# Editing a minibinder against a Mut7-C RNAse domain-containing protein

The target is a Mut7-C RNAse domain-containing protein from Candidatus Rokubacteria bacterium.

Target sequence: MRRRAAVPKPPTPRLAPLSERIGVLLRRAQPFAYCDACLADYFVAPLSAAQRAARLVGATDGFSRKLRRCRTCHELTDVTWRVRPVSSFLSWGSRGA

Starting binder: QARKLTEEEYREAKEAFRELGLPDFDQYRKEQQQEMGLSREDFEEVFAFEILTFLRRRRRRRAA

The predicted pose of the binder on its target:
């Protein structure tokens, strides 16, 4: 009567997508910029996956992606960073000074 | 997982800096914390990120 298979272990919770994890890191690290290889090494991901994820982050409002030197490895390559938010007080420097 | 350097990772970084003739790691950490101007929590994670990236690349080079 009881032929149920052993109860399978519940699945381990999955990590957030790599692009989300990169975005979180870059928000905490703002305004510093890092290359795909450094991000790949940190998140233990294939370089191609980190590159795709970082391109997605760089296309997101509040982030930038350009050819610059990486803060960690100093290579001149594509880097991604969080643009520091500008408060209305700080953004008035050239106008109201 | 790697939001902060573990004690083992910290010791590995100190040894790597010594082997490469780089400045004292404890002093390096202090200087980076001052230069980056991040909150303590943000610095801990970002510094861990930078150091772990360095250590993982070094391990690959030594293994090759």
């Amino acid at each position: 009567m009881r032929r149920r298979a052993a109860v399978p272990k519940p699945p381990t919770p999955r990590l957030a997508p790599l692009s989300e994890r990169i975005g979180v890191l870059l928000r905490r690290a703002q305004p510093f910029a890092y290359c795909d290889a450094c991000l790949a090494d940190y998140f233990v991901a294939p370089l191609s996956a980190a590159q795709r994820a970082a391109r997605l982050v760089g296309a997101t409002d509040g982030f930038s992606r350009k050819l610059r030197r990486c803060r960690t490895c100093h290579e001149l390559t594509d880097v991604t960073w969080r643009v520091r938010p500008v408060s209305s007080f700080l953004s008035w420097g050239s106008r109201g000074a | 997982q790697a939001r902060k350097l573990t004690e083992e990772e910290y010791r590995e970084a100190k040894e790597a800096f010594r082997e490469l003739g780089l400045p004292d790691f404890d002093q390096y950490r202090k200087e980076q914390q001052q230069e980056m101007g991040l909150s303590r929590e943000d610095f801990e994670e970002v510094f861990a990120f930078e150091i772990l990236t360095f250590l993982r690349r070094r391990r690959r080079r030594r293994a090759a």

All structures here are computer models, and every effect on binding is predicted from them rather than measured.

## Step 1: E45I

Binder E45, in helix 3, lies against target R28 and forms a salt bridge with it. With isoleucine here, the design is predicted to bind much better, and it becomes the parent sequence.

I45 still rests on R28, while binder E41 picks up a salt bridge to that arginine. The likely benefit is a division of labour: isoleucine covers the arginine's hydrocarbon stem, and a neighbouring acid pairs with its charged tip.

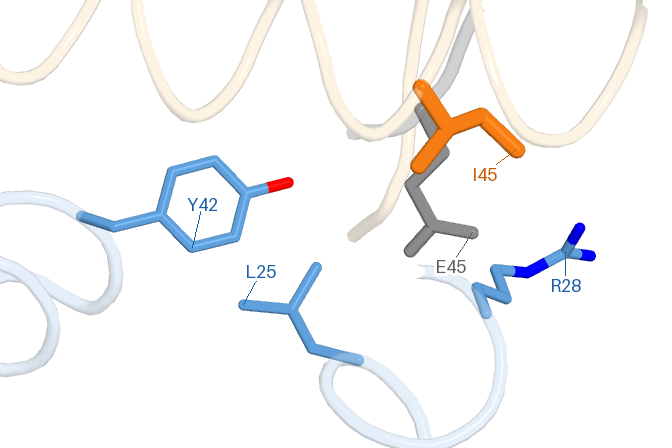
E45I beside target L25, R28 and Y42, with the old side chain in gray, the new one in orange and target residues in blue. Dashes in these pictures mark polar contacts in a single prediction; the description keeps to bonds found in a majority of the models.

## Step 2: R3F

R3, in the binder's N-terminal loop, only grazes target Y42. Phenylalanine makes the modelled interaction much weaker, and the edit is dropped.

The variant cannot be placed reliably on the target, so no contacts explain the loss. Even a residue at the margin is not necessarily free to change.

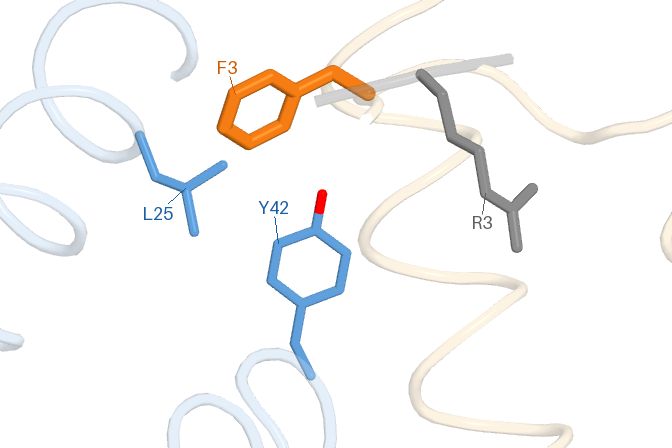
R3F with target L25 and Y42.

## Step 3: F49W

Binder F49, in helix 3, sits among target L25, Y34, L39 and Y42. Enlarging it to tryptophan is predicted to be very harmful, so F49 stays.

No dependable binding arrangement emerges. Both side chains are aromatic, but this hydrophobic patch may fit a phenyl ring too closely to accept the larger indole.

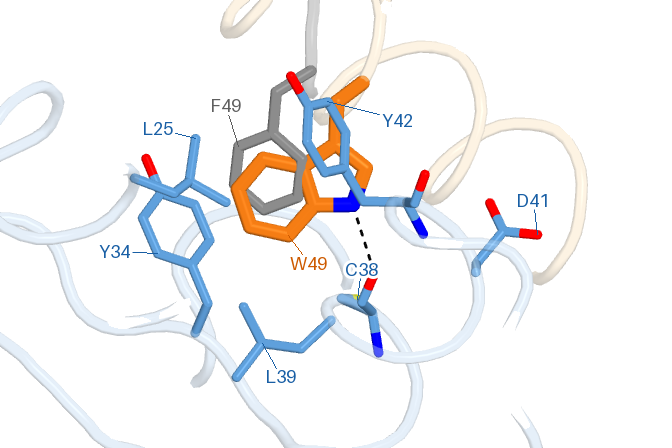
F49W among target L25, Y34, C38, L39, D41 and Y42.

## Step 4: D42Q

Binder D42, in helix 3, leans on target R28 and pairs with its charge. The glutamine variant is expected to be a much weaker binder and is set aside.

Q42 instead hydrogen-bonds to the backbone of target R28 and Q30. Binder V46 gains contact with target F32, but in helix 2, binder Q32 loses its hydrogen bond to target R71, and binder M36 leaves target F32 and R71. The longer side chain may shift the binder, gaining local bonds at the expense of others.

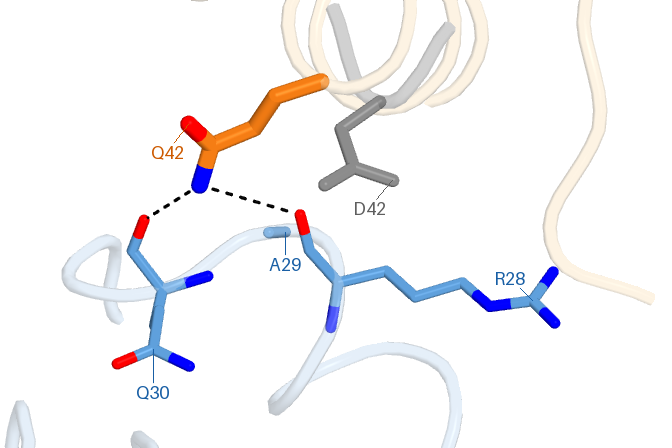
D42Q with target R28, A29 and Q30.

## Step 5: M36Q

M36, in binder helix 2, nestles against target F32 and R71. With glutamine, the modelled interface deteriorates sharply, and methionine is retained.

The binder's position becomes uncertain. A plausible reason is that a polar amide, though similar in length, is a poor substitute for methionine against an aromatic ring and an arginine stem.

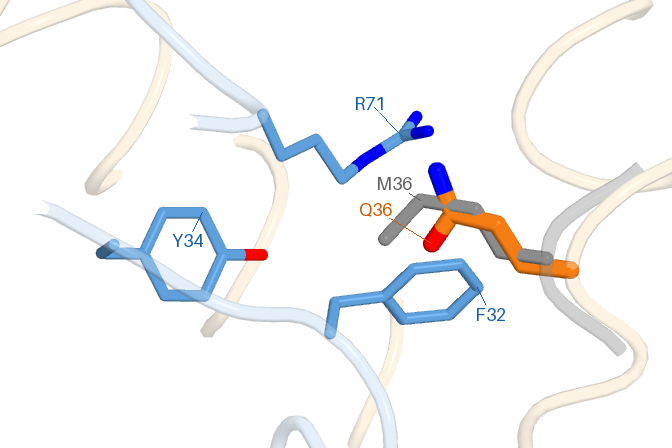
M36Q laid onto the earlier design's pose, with target F32, Y34 and R71.

## Step 6: T53V

Binder T53, in helix 3, touches target C38 and T72. Valine is predicted to be helpful, and the parent sequence now carries E45I+T53V.

V53 keeps both contacts and adds target D41 and Y42, although the salt bridge between binder E41 and target R28 disappears. Valine has nearly threonine's shape, with a methyl replacing the hydroxyl, which probably suits the nonpolar surfaces of target C38 and Y42.

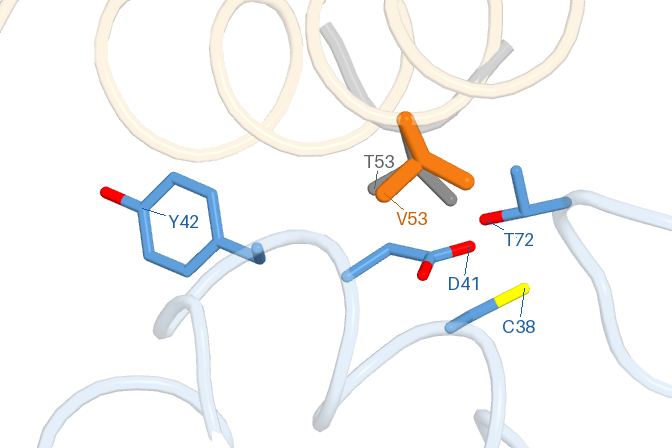
T53V with target C38, D41, Y42 and T72.

## Step 7: D42N

Binder D42, still touching and salt-bridged to target R28, becomes asparagine. The edit is predicted to be harmless but brings no clear gain, so the parent sequence keeps aspartate.

N42 lies against R28 and hydrogen-bonds to it, and binder E41 regains its salt bridge there. Set beside the glutamine result, this suggests that a short polar side chain matters more than the charge, at least when another acid can step in.

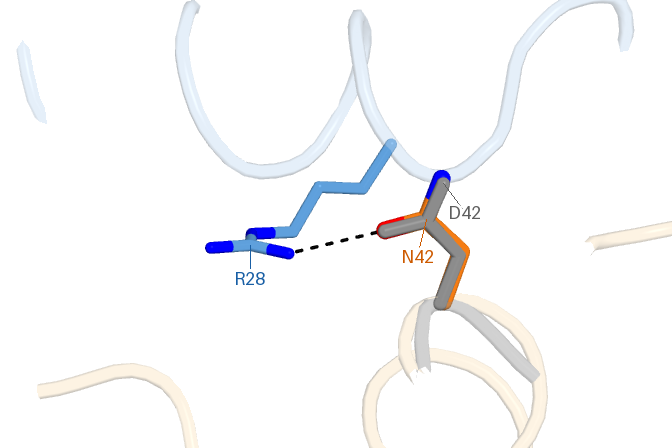
D42N with target R28.

## Step 8: E50L

Binder E50, in helix 3, rests on target Y34, hydrogen-bonds to it and forms a salt bridge with target R71. The leucine variant is predicted to bind much worse and is discarded.

L50 touches only target T72, which binder F49 now also reaches. Binder Q32 and M36 lose their hold on target R71, and binder D42 no longer lies against target R28. The carboxylate appears to organize a polar network that a hydrocarbon cannot maintain.

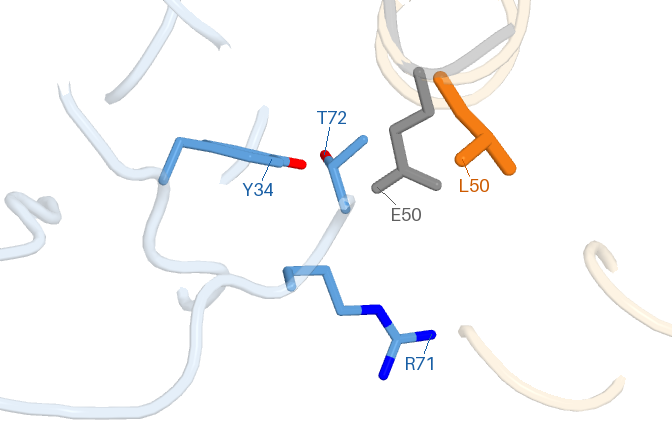
E50L with target Y34, R71 and T72.

## Step 9: D42W

Tryptophan replaces binder D42, the salt-bridge partner of target R28. The modelled interaction gets much weaker, leaving the parent sequence unchanged.

W42 lies on R28 but cannot form the salt bridge. Binder R56 gains contact with target V44, while binder V46 loses target R28 and binder F49 loses target L39. The bulky ring probably disturbs the seating of helix 3.

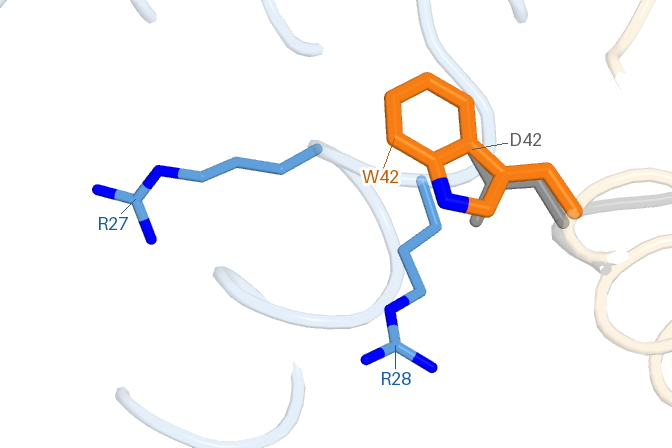
D42W with target R27 and R28.

## Step 10: F49R

In the parent sequence, binder F49 contacts target L25, Y34, C38, L39 and Y42. Arginine here is predicted to be very harmful and is not kept.

The binder adopts a different placement, in which R49 finds no consistent partner. Burying a charge in this hydrophobic patch is likely costly. Together with the tryptophan result, this points to a need for both nonpolar character and a particular size.

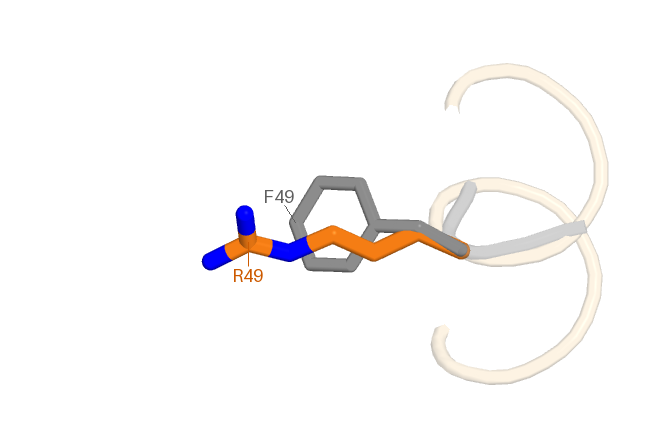
F49R, with the old binder laid onto the new pose and no target residue near enough to draw.

## Step 11: Q32Y

Binder Q32, in helix 2, hydrogen-bonds to target R71. With tyrosine, the design is expected to be a far weaker binder, so glutamine remains.

Y32 merely brushes R71. Binder V46 gains target F32, but binder D42 and V46 stop resting on target R28, and binder E50 loses its hydrogen bond to target Y34. The rigid ring may be unable to put an acceptor where the flexible amide does.

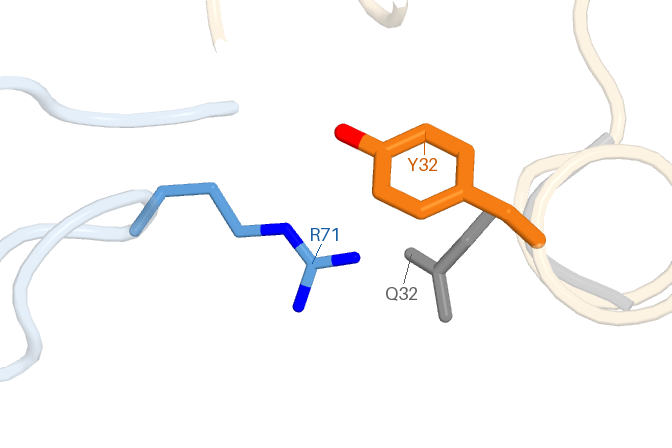
Q32Y with target R71.

## Step 12: L38V

Binder L38, in the loop between helices 2 and 3, makes only glancing contact with target R28, A29 and Q30. When it is shortened to valine, the modelled interface deteriorates greatly, and the edit is dropped.

V38 has no lasting target contact. Binder V46 loses target R28, and binder E50 gives up target Y34 while gaining target T72. Leucine may help position the loop and helix 3 in a way that β-branched valine cannot, since its faint contacts alone do not explain so large an effect.

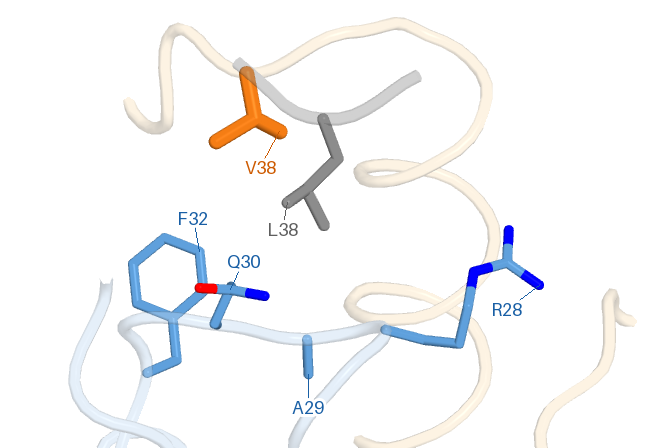
L38V with target R28, A29, Q30 and F32.

## Step 13: A2L

A2, in the binder's N-terminal loop, scarcely reaches target Y42. With leucine, the modelled interface improves, and A2L joins the parent sequence.

L2 settles against target V24, L25, Y42 and F43. The gain probably comes from covering a hydrophobic surface that alanine's methyl is too short to use.

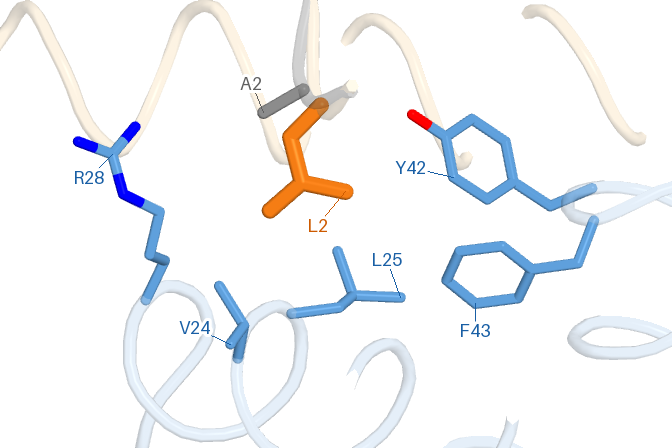
A2L with target V24, L25, R28, Y42 and F43.

## Step 14: V46Y

Binder V46, in helix 3, sits against target A29. The tyrosine variant is predicted to bind far worse, so valine stays.

Y46 contacts target F32 and hydrogen-bonds to target R71, and binder R56 gains packing against target D41 and V44. However, binder Q32 loses its bond to target R71, binder L38 loses target F32, and binder D42 no longer rests on target R28. The large ring seems to take partners from its neighbours, so new contacts need not mean a net gain.

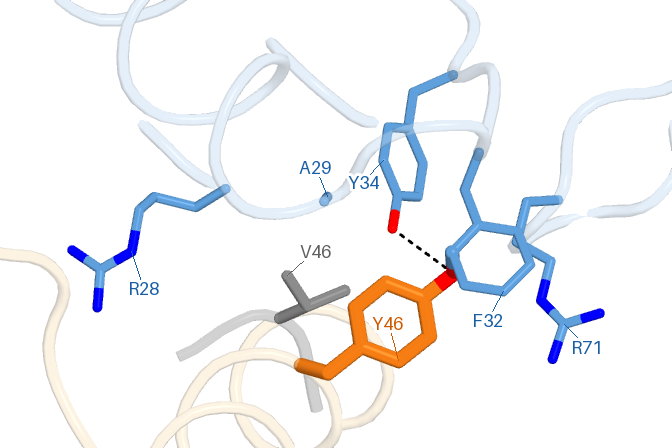
V46Y with target R28, A29, F32, Y34 and R71.

## Step 15: L2K

Binder L2, which covers target V24, L25, Y42 and F43, becomes lysine. The modelled interaction gets weaker, and leucine is retained.

K2 makes no persistent contact with the target. Lysine is long enough, but its charged end presumably prefers water. Alanine, leucine and lysine together suggest that this position needs both reach and hydrophobicity.

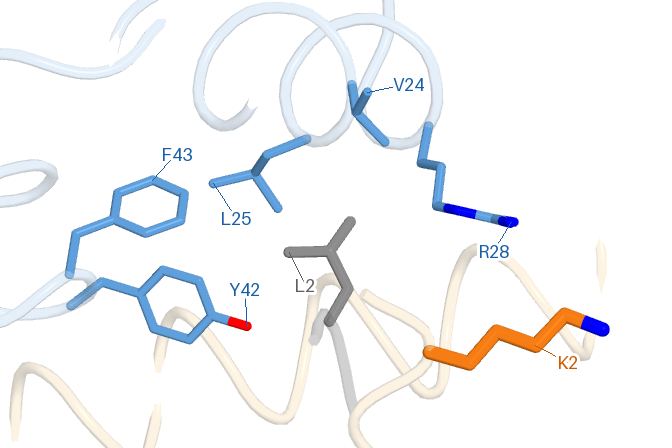
L2K with target V24, L25, R28, Y42 and F43.

## Step 16: D42W

Binder D42, packed against and salt-bridged to target R28, again becomes tryptophan, now in a parent sequence containing L2. The variant is expected to be a weaker binder and is not carried forward.

W42 again touches R28 without a salt bridge, and it lacks the hydrogen bond that asparagine offers. The penalty is milder than in step 9, with no contacts lost elsewhere, perhaps because L2 helps hold the binder in place.

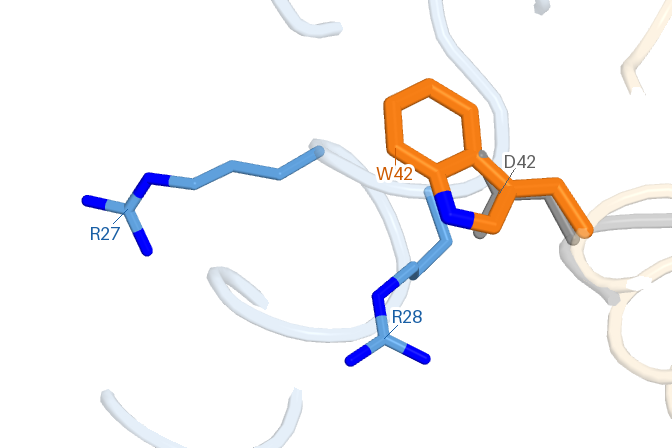
D42W with target R27 and R28.

## Step 17: R56K

Binder R56, in helix 3, hydrogen-bonds to the backbone of target D41 and Y42. With lysine, the design is predicted to bind about as well, and the parent sequence keeps arginine.

K56 retains the backbone bond to target D41 and also lies against that residue, but loses the bond to target Y42. Either long, positively charged donor appears to serve here.

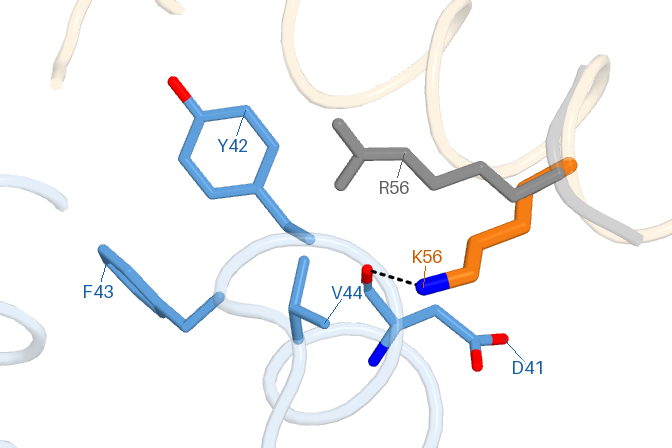
R56K with target D41, Y42, F43 and V44.

## The resulting design: A2L+E45I+T53V

The best design carries A2L+E45I+T53V. It is predicted to bind much better than the starting binder, and its interface is modelled with confidence.

Final sequence: QLRKLTEEEYREAKEAFRELGLPDFDQYRKEQQQEMGLSREDFEIVFAFEILVFLRRRRRRRAA

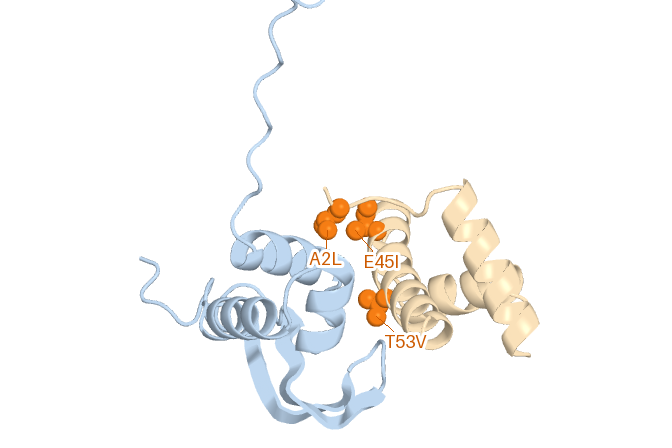
The whole final complex, with the target in pale blue, the binder in pale orange and the side chains that differ from the start as orange spheres.

## What this target wants from a binder

The predictions favor closely fitted nonpolar side chains around target Y42. Binder F49 occupies the patch formed with target L25, Y34, C38 and L39, with binder L52 and V53 alongside, and a leucine at binder position 2 extends the cover to target V24 and F43.

At target R28, they favor isoleucine at binder position 45 together with a short polar residue, aspartate or asparagine, at position 42. Around target F32, Y34 and R71, they favor keeping binder Q32 and E50 for polar bonds and binder M36 and L38 for packing, with a compact valine at position 46 against target A29. Target D41 is met by positive side chains: arginine or lysine at binder position 56 bonds to its backbone, while binder R57 and R60, which are never edited, form salt bridges with it.

The predictions argue against extra bulk at binder positions 32, 42, 46 and 49, against positive charge at 2 and 49, and against a polar amide at 36. They also disfavor trading the carboxylate of binder E50 for a hydrocarbon. The binder's loop residues R3 and L38 call for caution too, since edits there are predicted to be very harmful even when the original contact is faint.